A methionine projects from a cysteine-bearing loop of our target, an archaeal (2Fe-2S)-binding protein. It has a leucine beside it, and nearby lie several tyrosines and a strongly acidic stretch that runs through a helix.

The target sequence is: MSDPDTYTLEFVEEGRTIDCAADEYVLDAALEADVEIPYSCLMGICTICSARVEGDIDQSEGAALTEPEIQRGYALTCIGYPRSDLRILTSEGP

The binder is a 122-residue nanobody, which starts as: QVQLQESGGGLVQAGGSLRLSCAASGTKGPSRVWGWYRQAPGKEREFVATINNLLITDYADSVKGRFTISRDNAKNTVYLQMNSLKPEDTAVYYCAVFRPRSPRLEGRVKYWGQGTQVTVSS

Computed backbone of the complex, before any changes:
Amino acid sequence: MSDPDTYTLEFVEEGRTIDCAADEYVLDAALEADVEIPYSCLMGICTICSARVEGDIDQSEGAALTEPEIQRGYALTCIGYPRSDLRILTSEGP
Amino acid sequence: QVQLQESGGGLVQAGGSLRLSCAASGTKGPSRVWGWYRQAPGKEREFVATINNLLITDYADSVKGRFTISRDNAKNTVYLQMNSLKPEDTAVYYCAVFRPRSPRLEGRVKYWGQGTQVTVSS
Repeated sequence: MSDPDTYTLEFVEEGRTIDCAADEYVLDAALEADVEIPYSCLMGICTICSARVEGDIDQSEGAALTEPEIQRGYALTCIGYPRSDLRILTSEGP
Repeated sequence: QVQLQESGGGLVQAGGSLRLSCAASGTKGPSRVWGWYRQAPGKEREFVATINNLLITDYADSVKGRFTISRDNAKNTVYLQMNSLKPEDTAVYYCAVFRPRSPRLEGRVKYWGQGTQVTVSS
């Protein structure tokens, strides 16, 4: 079977751990599991959906974060796919 | 309790046009990939069109050049503009919301609409 990999998302402040497929956006998995993350553009051109993320996240579709912000661990959850288990701090934006 | 509500169906003469709409309500998040399917009496349901969150579209060969799918993210709504309609287009039309990256796979549909009848008379 060619099912996509599934990773664990830990929402540290909310005390929640949920599953997210590698082909699913982090924002969508969070909202479906009743973990609230704000959003607006859904295209990675604003920072409203941002969070601090530990782990490997593919946010290559996005353009709103600067390289220093990415290096500090910020990610756009609205267009981010997990590539490893992630630890997510939803209150921390750039 | 997500609900997809289609509208815009009806009776039209061959060569005419219709615009279908489908709005999602009760969602906990955005609708990423929309699609339209149709089912004629006595036939299996068939793919018509999809559009993803990057506005990339795909169409069944039978409707290419005549139908156009579009979306309005602010209204959480998908549209199907149907031009140059033929009696063969007569069917119940269903909208669908899919998970990302699975636009033609019925097994990846998150939500189905209840359908709207389109009848094309000759």

All structures and binding outcomes here are computed predictions, and none has been measured. Residues are numbered sequentially along each chain, not by an antibody scheme. Every mutation is in the binder and is made on the baseline, the best design so far. At the outset that is the starting nanobody, which has no reliable placement on the target.

The first trial, R108->N, leaves predicted affinity essentially unaltered. The new asparagine in CDR3 makes no lasting contact with the target, so there is no sign that it contributes anything. The starting design remains the baseline.

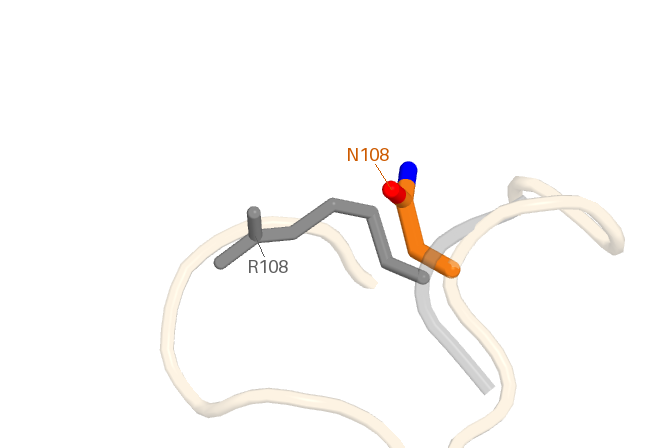
R108->N, with the old binder laid onto the new pose, the old side chain gray and the new one orange; target residues, blue in close-ups, are too distant to appear. Dashes in these pictures mark polar contacts in a single prediction; a bond that most other predictions lack is treated as absent in the text.

With R32->L, predicted binding worsens. Neither version docks convincingly, so contacts cannot tell us why, although removing a positive charge from CDR1 is plausibly unhelpful against so acidic a target.

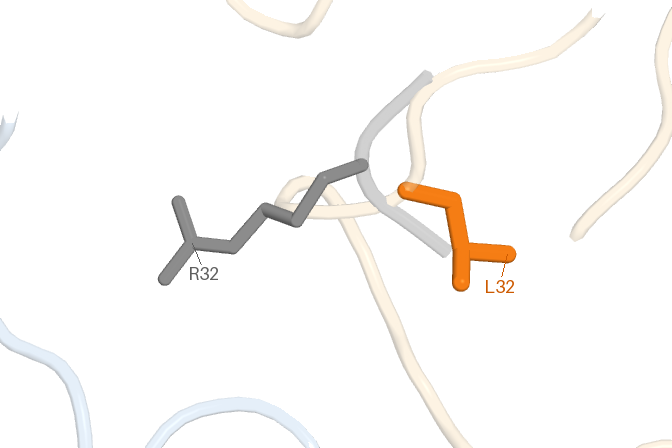
R32->L, with the old binder laid onto the new pose and no target residue near enough to draw.

For the binder carrying R32->G + N53->T + R101->W, modelled association is disfavored relative to the baseline. All three CDRs change and two arginines go. With no trustworthy structure before or after, we cannot assign the loss to any one mutation.

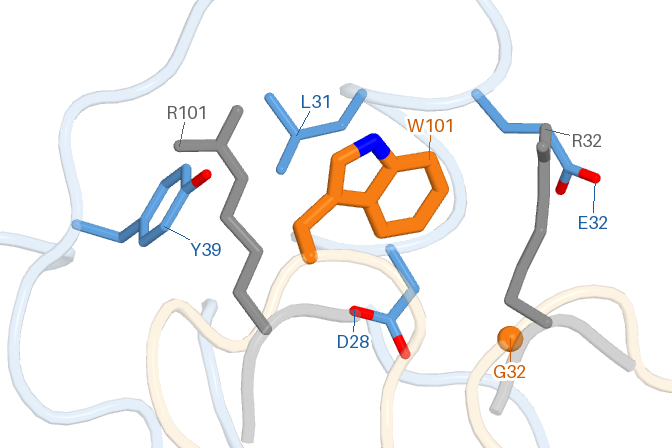
R101->W and R32->G near target D28, L31, E32 and Y39, with the old binder laid onto the new pose.

For G29->S, the computed result is a gain over the baseline. The nanobody now settles into a defined pose, with its S29 in CDR1 resting against D28 of the target helix and making a backbone hydrogen bond to target E32. Serine probably helps by adding a small contact surface and restraining a loop that glycine leaves flexible. This variant becomes the baseline.

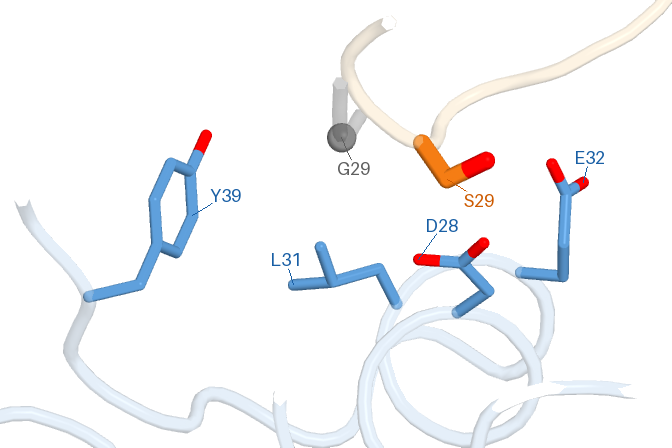
G29->S beside target D28, L31, E32 and Y39.

Consider P30->N + L54->W + R108->H: predicted affinity is greatly lowered. In the baseline, binder P30 lies against target Y39 and L42, binder L54 in CDR2 meets target M43, and binder R108 has no stable partner. The variant cannot be placed reliably. A polar residue at 30 or a bulky one at 54 could spoil that hydrophobic packing, but the trial does not separate them.

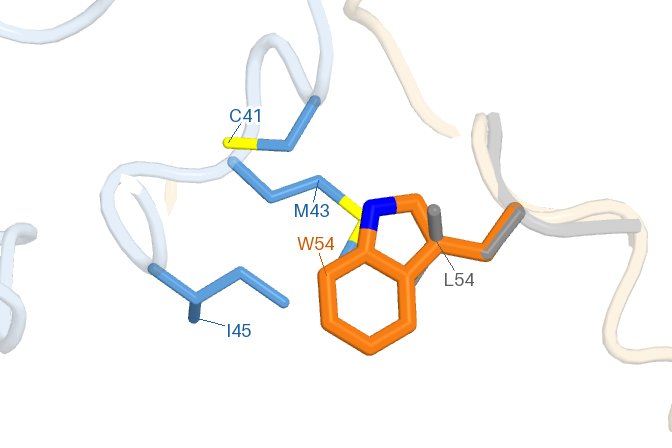
L54->W near target C41, M43 and I45, with the variant laid onto the earlier pose.

S29->Q + N53->L + R101->I makes predicted binding much weaker. Binder N53 normally hydrogen-bonds to the backbone of target S40 and C41 while touching C41 and L42, and binder R101 leans on target E61. A leucine side chain cannot make those hydrogen bonds, and glutamine may be too long for the serine's place against the helix. Both are inferences, since the variant's pose is uncertain.

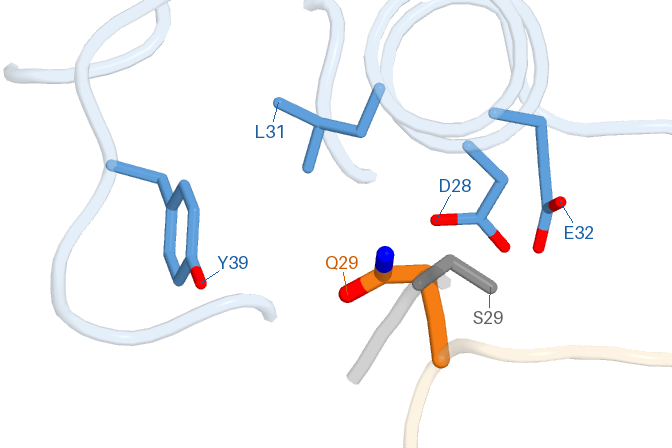
S29->Q among target D28, L31, E32 and Y39.

Expected affinity for S29->V is compromised. The serine's contacts with target D28 and E32 give way to a poorly defined complex. As glycine also does worse here, the position seems to suit a small polar side chain, and a branched, nonpolar valine is an awkward neighbor for carboxylates.

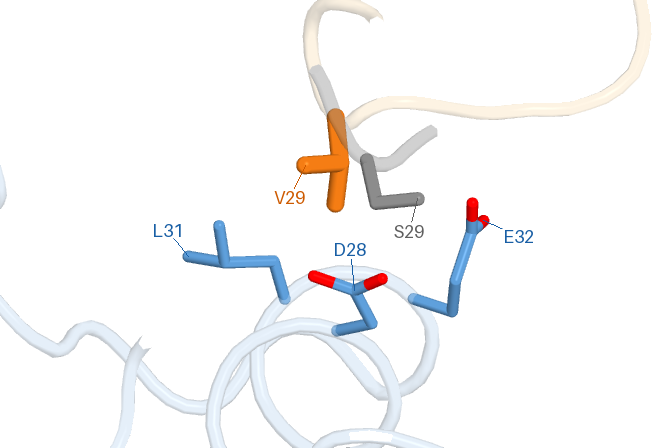
S29->V next to target D28, L31 and E32.

When the mutation is P30->Y, modelled binding worsens sharply. The proline's fit against target Y39 and L42 is gone, and no convincing arrangement replaces it. This single change shows that the position matters, perhaps because the compact ring both fills a tight space and shapes the CDR1 backbone.

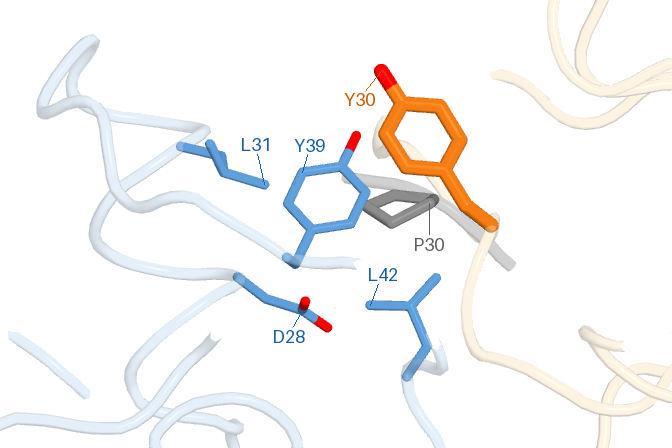
P30->Y near target D28, L31, Y39 and L42, with the variant laid onto the earlier pose.

For the binder carrying N52->T, predicted association is less favorable than for the baseline. The asparagine in CDR2 touches target M43, whereas threonine finds no regular partner, and the nanobody shifts. Binder P30 loses target Y39, binder R32 loses target L42, and binder N53 trades a hydrogen bond to the backbone of target C41 for one to that of L42. A small change in CDR2 thus appears to loosen CDR1 as well.

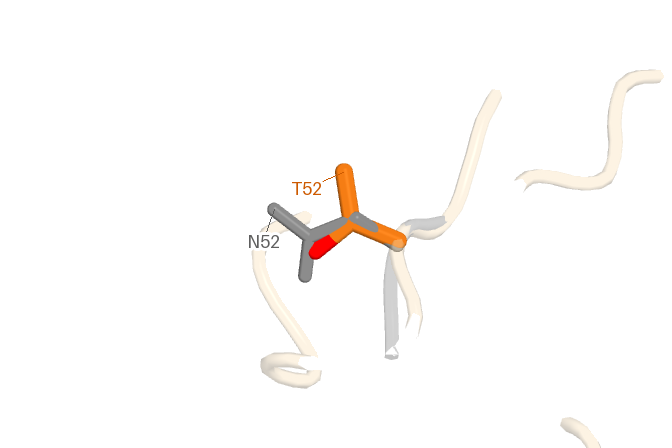
N52->T, with the old binder laid onto the new pose and no target residue within drawing range.

For S31->G + N52->R + P100->L, the result is a loss in computed binding. Binder S31 only grazes target L42, and binder P100 only grazes target Y25 and E61, while N52 has the contact with target M43 just described. Replacing N52 is a reasonable suspect, but the variant has no dependable pose and the other mutations could alter loop shape.

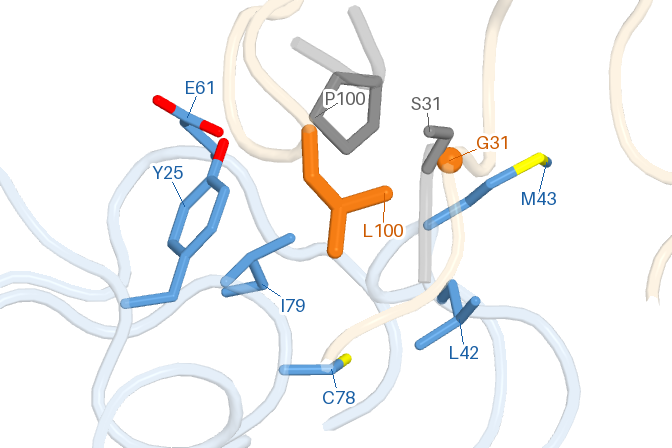
P100->L and S31->G near target Y25, L42, M43 and E61, with the variant laid onto the earlier pose.

Take T27->F + P30->I + R101->Q: expected affinity is lowered. Phenylalanine lacks the hydroxyl with which binder T27 can hydrogen-bond to target E32. The residues lying against target Y39, L42 and E61 change too, and the resulting complex is too uncertain to show which change costs most.

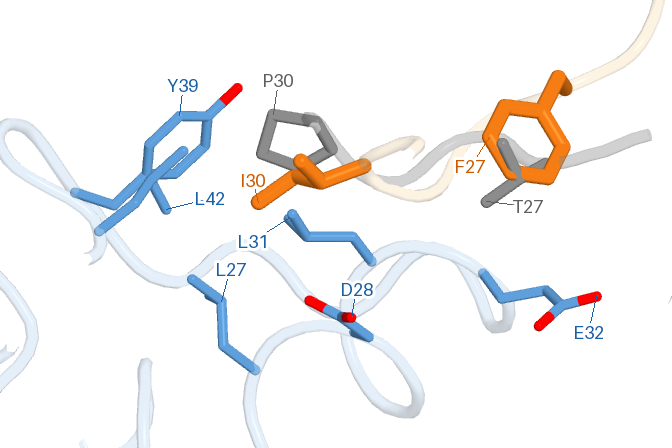
P30->I and T27->F with target D28, L31, E32, Y39 and L42.

P30->I + N53->G + P100->G makes modelled binding weaker. Two prolines disappear, along with the asparagine that holds the backbone of target S40 and C41, and no clear docking remains. More flexible loops may add to the cost of the lost contacts. The baseline is still the start with G29->S.

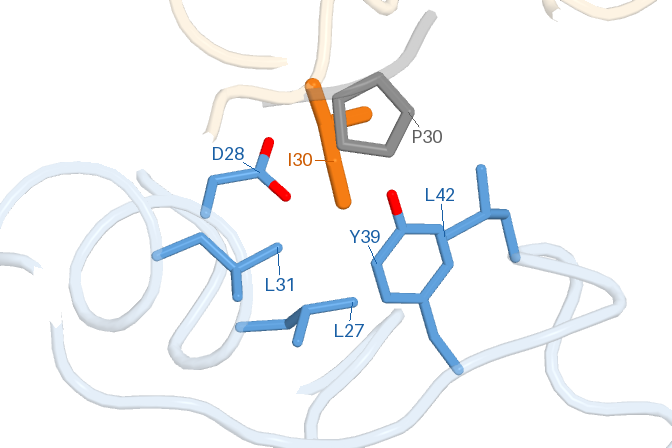
P30->I beside target L27, D28, L31, Y39 and L42.

Predicted affinity for N53->F + L54->I + P100->R is improved. Binder F53 gives up the asparagine's hydrogen bonds but still covers target C41 and L42, and binder I54 reaches target C41 as well as M43. In CDR3, R100 forms a salt bridge with target E61 and lies against target Y81, while its neighbor R101 gains a backbone hydrogen bond to target Y25 and contact with M43. Nonpolar packing on the cysteine loop and the added charge pair are both plausible contributors. All three mutations enter the baseline.

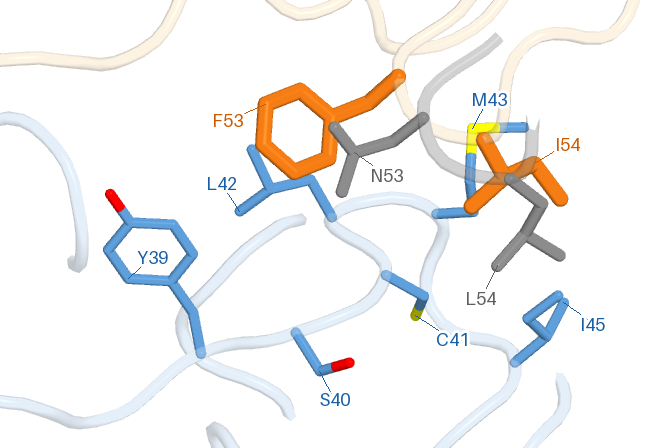
N53->F and L54->I with target Y39, S40, C41, L42, M43 and I45.

With K28->I + I54->L + R100->G, computed binding holds about level. Binder position 28 loses its salt bridge to target D34 and its backbone hydrogen bond to target E32, and binder positions 54 and 100 fall out of steady contact. The pose shifts, however, so that binder S29 and S31 both hydrogen-bond to target D28, and S31 rests on target L42. These gains may offset the losses, which also include hydrogen bonds from binder T27 and S29 to target E32. The baseline is unchanged.

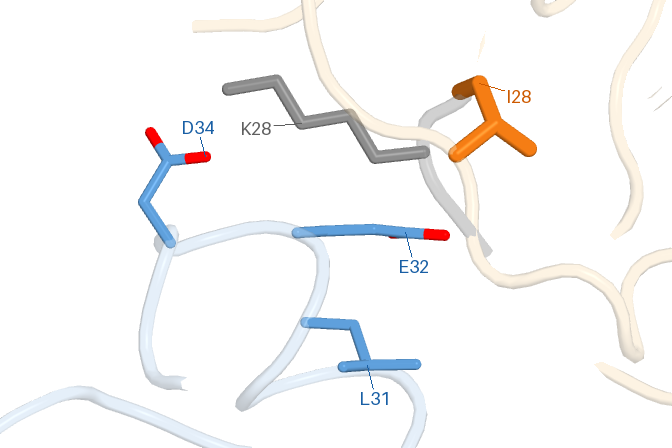
K28->I near target L31, E32 and D34.

For the binder carrying G107->S, association is predicted to be disfavored. Neither residue at this CDR3 position engages the target steadily. A backbone hydrogen bond to target Y25 passes from binder R101 to R99, and R101 comes away from target E61. The effect looks indirect, perhaps because glycine permits a loop conformation that serine resists.

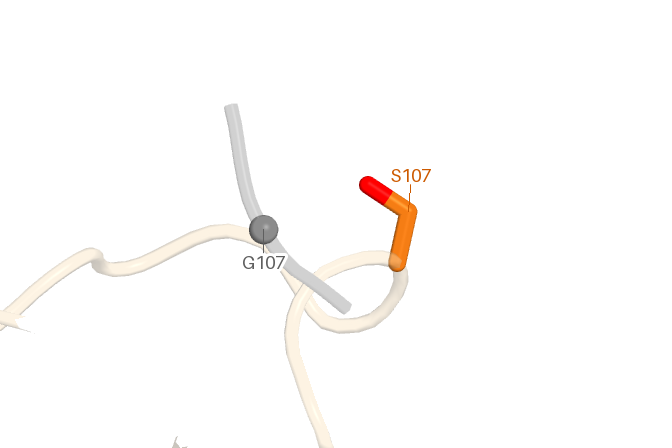
G107->S, with the old binder laid onto the new pose and no target residue close enough to show.

For P30->A + R32->K + F53->W, the result is a large predicted loss. In the baseline, binder R32 forms a salt bridge with target D28, hydrogen-bonds to the backbone of target C78, and lies along target Y25 and L42. Lysine keeps the charge but lacks arginine's broad, flat hydrogen-bonding group. Alanine also replaces the sensitive proline, and tryptophan may crowd target C41 and L42. Without a credible pose, any of these could be responsible.

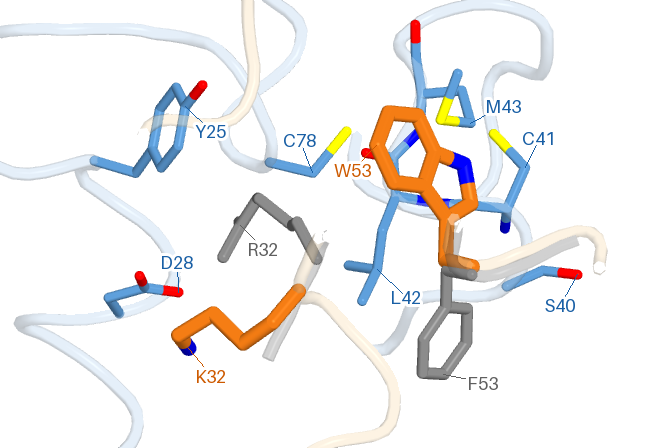
R32->K and F53->W near target Y25, D28, C41, L42 and C78, with the variant laid onto the earlier pose.

Consider K28->D + R32->W + R101->V: modelled affinity falls steeply, and the docking becomes unreliable. The mutations put an acid where lysine pairs with target D34 and remove the arginine paired with target D28. Valine is also unlikely to match the reach of binder R101, which hydrogen-bonds to the backbone of target M43 and E61 and touches target I79. So large a loss of positive charge probably suits this surface poorly.

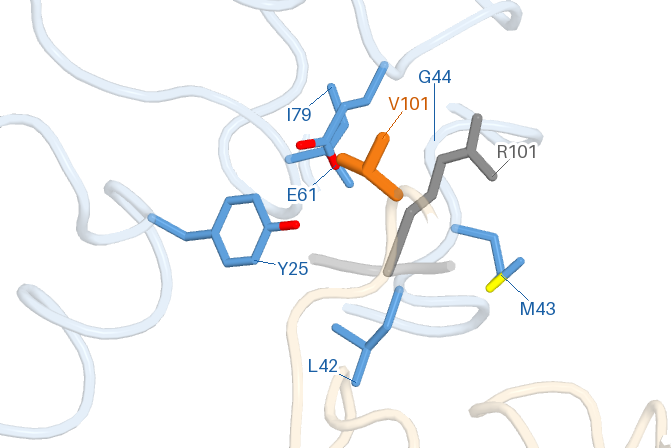
R101->V near target Y25, M43, E61 and I79, with the variant laid onto the earlier pose.

T27->R + K28->I + R100->P makes predicted binding much stronger. Binder R27 exchanges threonine's hydrogen bond to target E32 for a salt bridge with target E36 and packing against L31, a job suited to a long side chain with a charged tip. Binder I28 gives up the bridge to target D34 and merely brushes E32. The restored P100 loses the bridge to target E61 but nestles against target E24, Y25 and Y81.

The pose shifts, taking binder R32 off target Y25 and L42, while binder S29 and S31 gain hydrogen bonds to target D28. Those serine bonds also appear in the earlier K28->I combination, so isoleucine may encourage them. That variant only ties its baseline, though, and the credit here belongs to the set. All three mutations are carried forward.

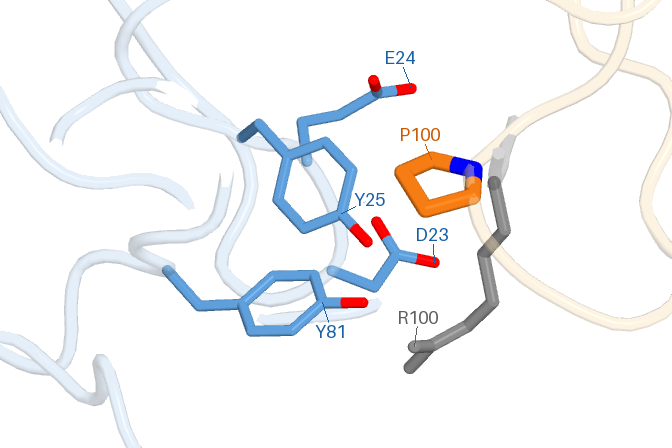
R100->P near target D23, E24, Y25 and Y81, with the old binder laid onto the new pose.

Computed affinity for I28->V + P100->L + K110->Q is severely compromised. Valine brushes target E32 much as isoleucine does. Binder L100, however, leaves the proline's seat on target E24, Y25 and Y81 to touch D23, and binder Q110 loses the lysine's salt bridge to target E24. Binder R32 also parts from target D28, and new contacts from binder R101 evidently do not compensate. The CDR3 mutations look the likelier causes, although neither is tested alone.

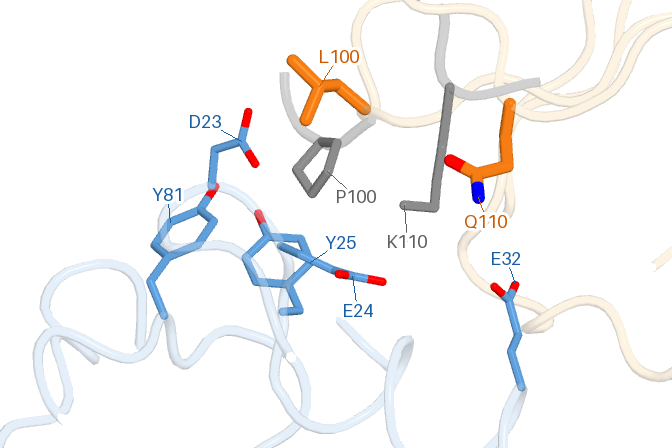
P100->L and K110->Q with target D23, E24, Y25, E32 and Y81.

The best design overall is therefore the one from the T27->R + K28->I + R100->P trial. It differs from the start by T27->R + K28->I + G29->S + N53->F + L54->I, has a confidently modelled interface, and is predicted to bind far better.

Its sequence is: QVQLQESGGGLVQAGGSLRLSCAASGRISPSRVWGWYRQAPGKEREFVATINFILITDYADSVKGRFTISRDNAKNTVYLQMNSLKPEDTAVYYCAVFRPRSPRLEGRVKYWGQGTQVTVSS

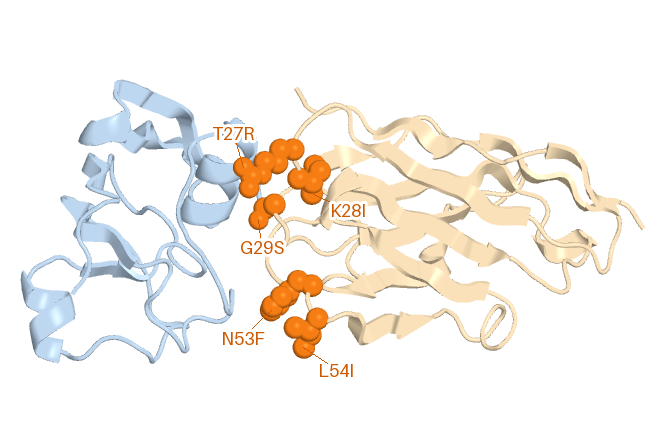
The whole final complex, with the target pale blue, the binder pale orange and the side chains that differ from the start as orange spheres.

Against this target, the predictions favor positive charge facing the acidic stretch and well-fitted rings on the nonpolar patches. In CDR1, R27 reaches target E36, and R32 pairs with target E24, D28 and E32. In CDR3, R99, R108 and K110 gather around target D23 and E24. Small hydroxyl-bearing side chains at binder positions 29 and 31 suit target D28. The packing comes from binder P30 on target Y39 and L42, binder F53 on target L42 and M43, and binder P100 on target Y25 and Y81.

Single mutations support keeping the binder's S29, P30, R32, N52 and G107, the last apparently for loop shape, while the other preferences rest on combined mutations and modelled contacts. The predictions argue against glycine or valine at 29, replacing the proline at 30 or the arginine at 32, and stripping several positive charges at once. Tryptophan in these loops and leucine at 100 appear only in combinations that fare worse. Not every salt bridge needs preserving, however: the best design gives up those at binder positions 28 and 100 and is still predicted to bind much more strongly than its predecessor.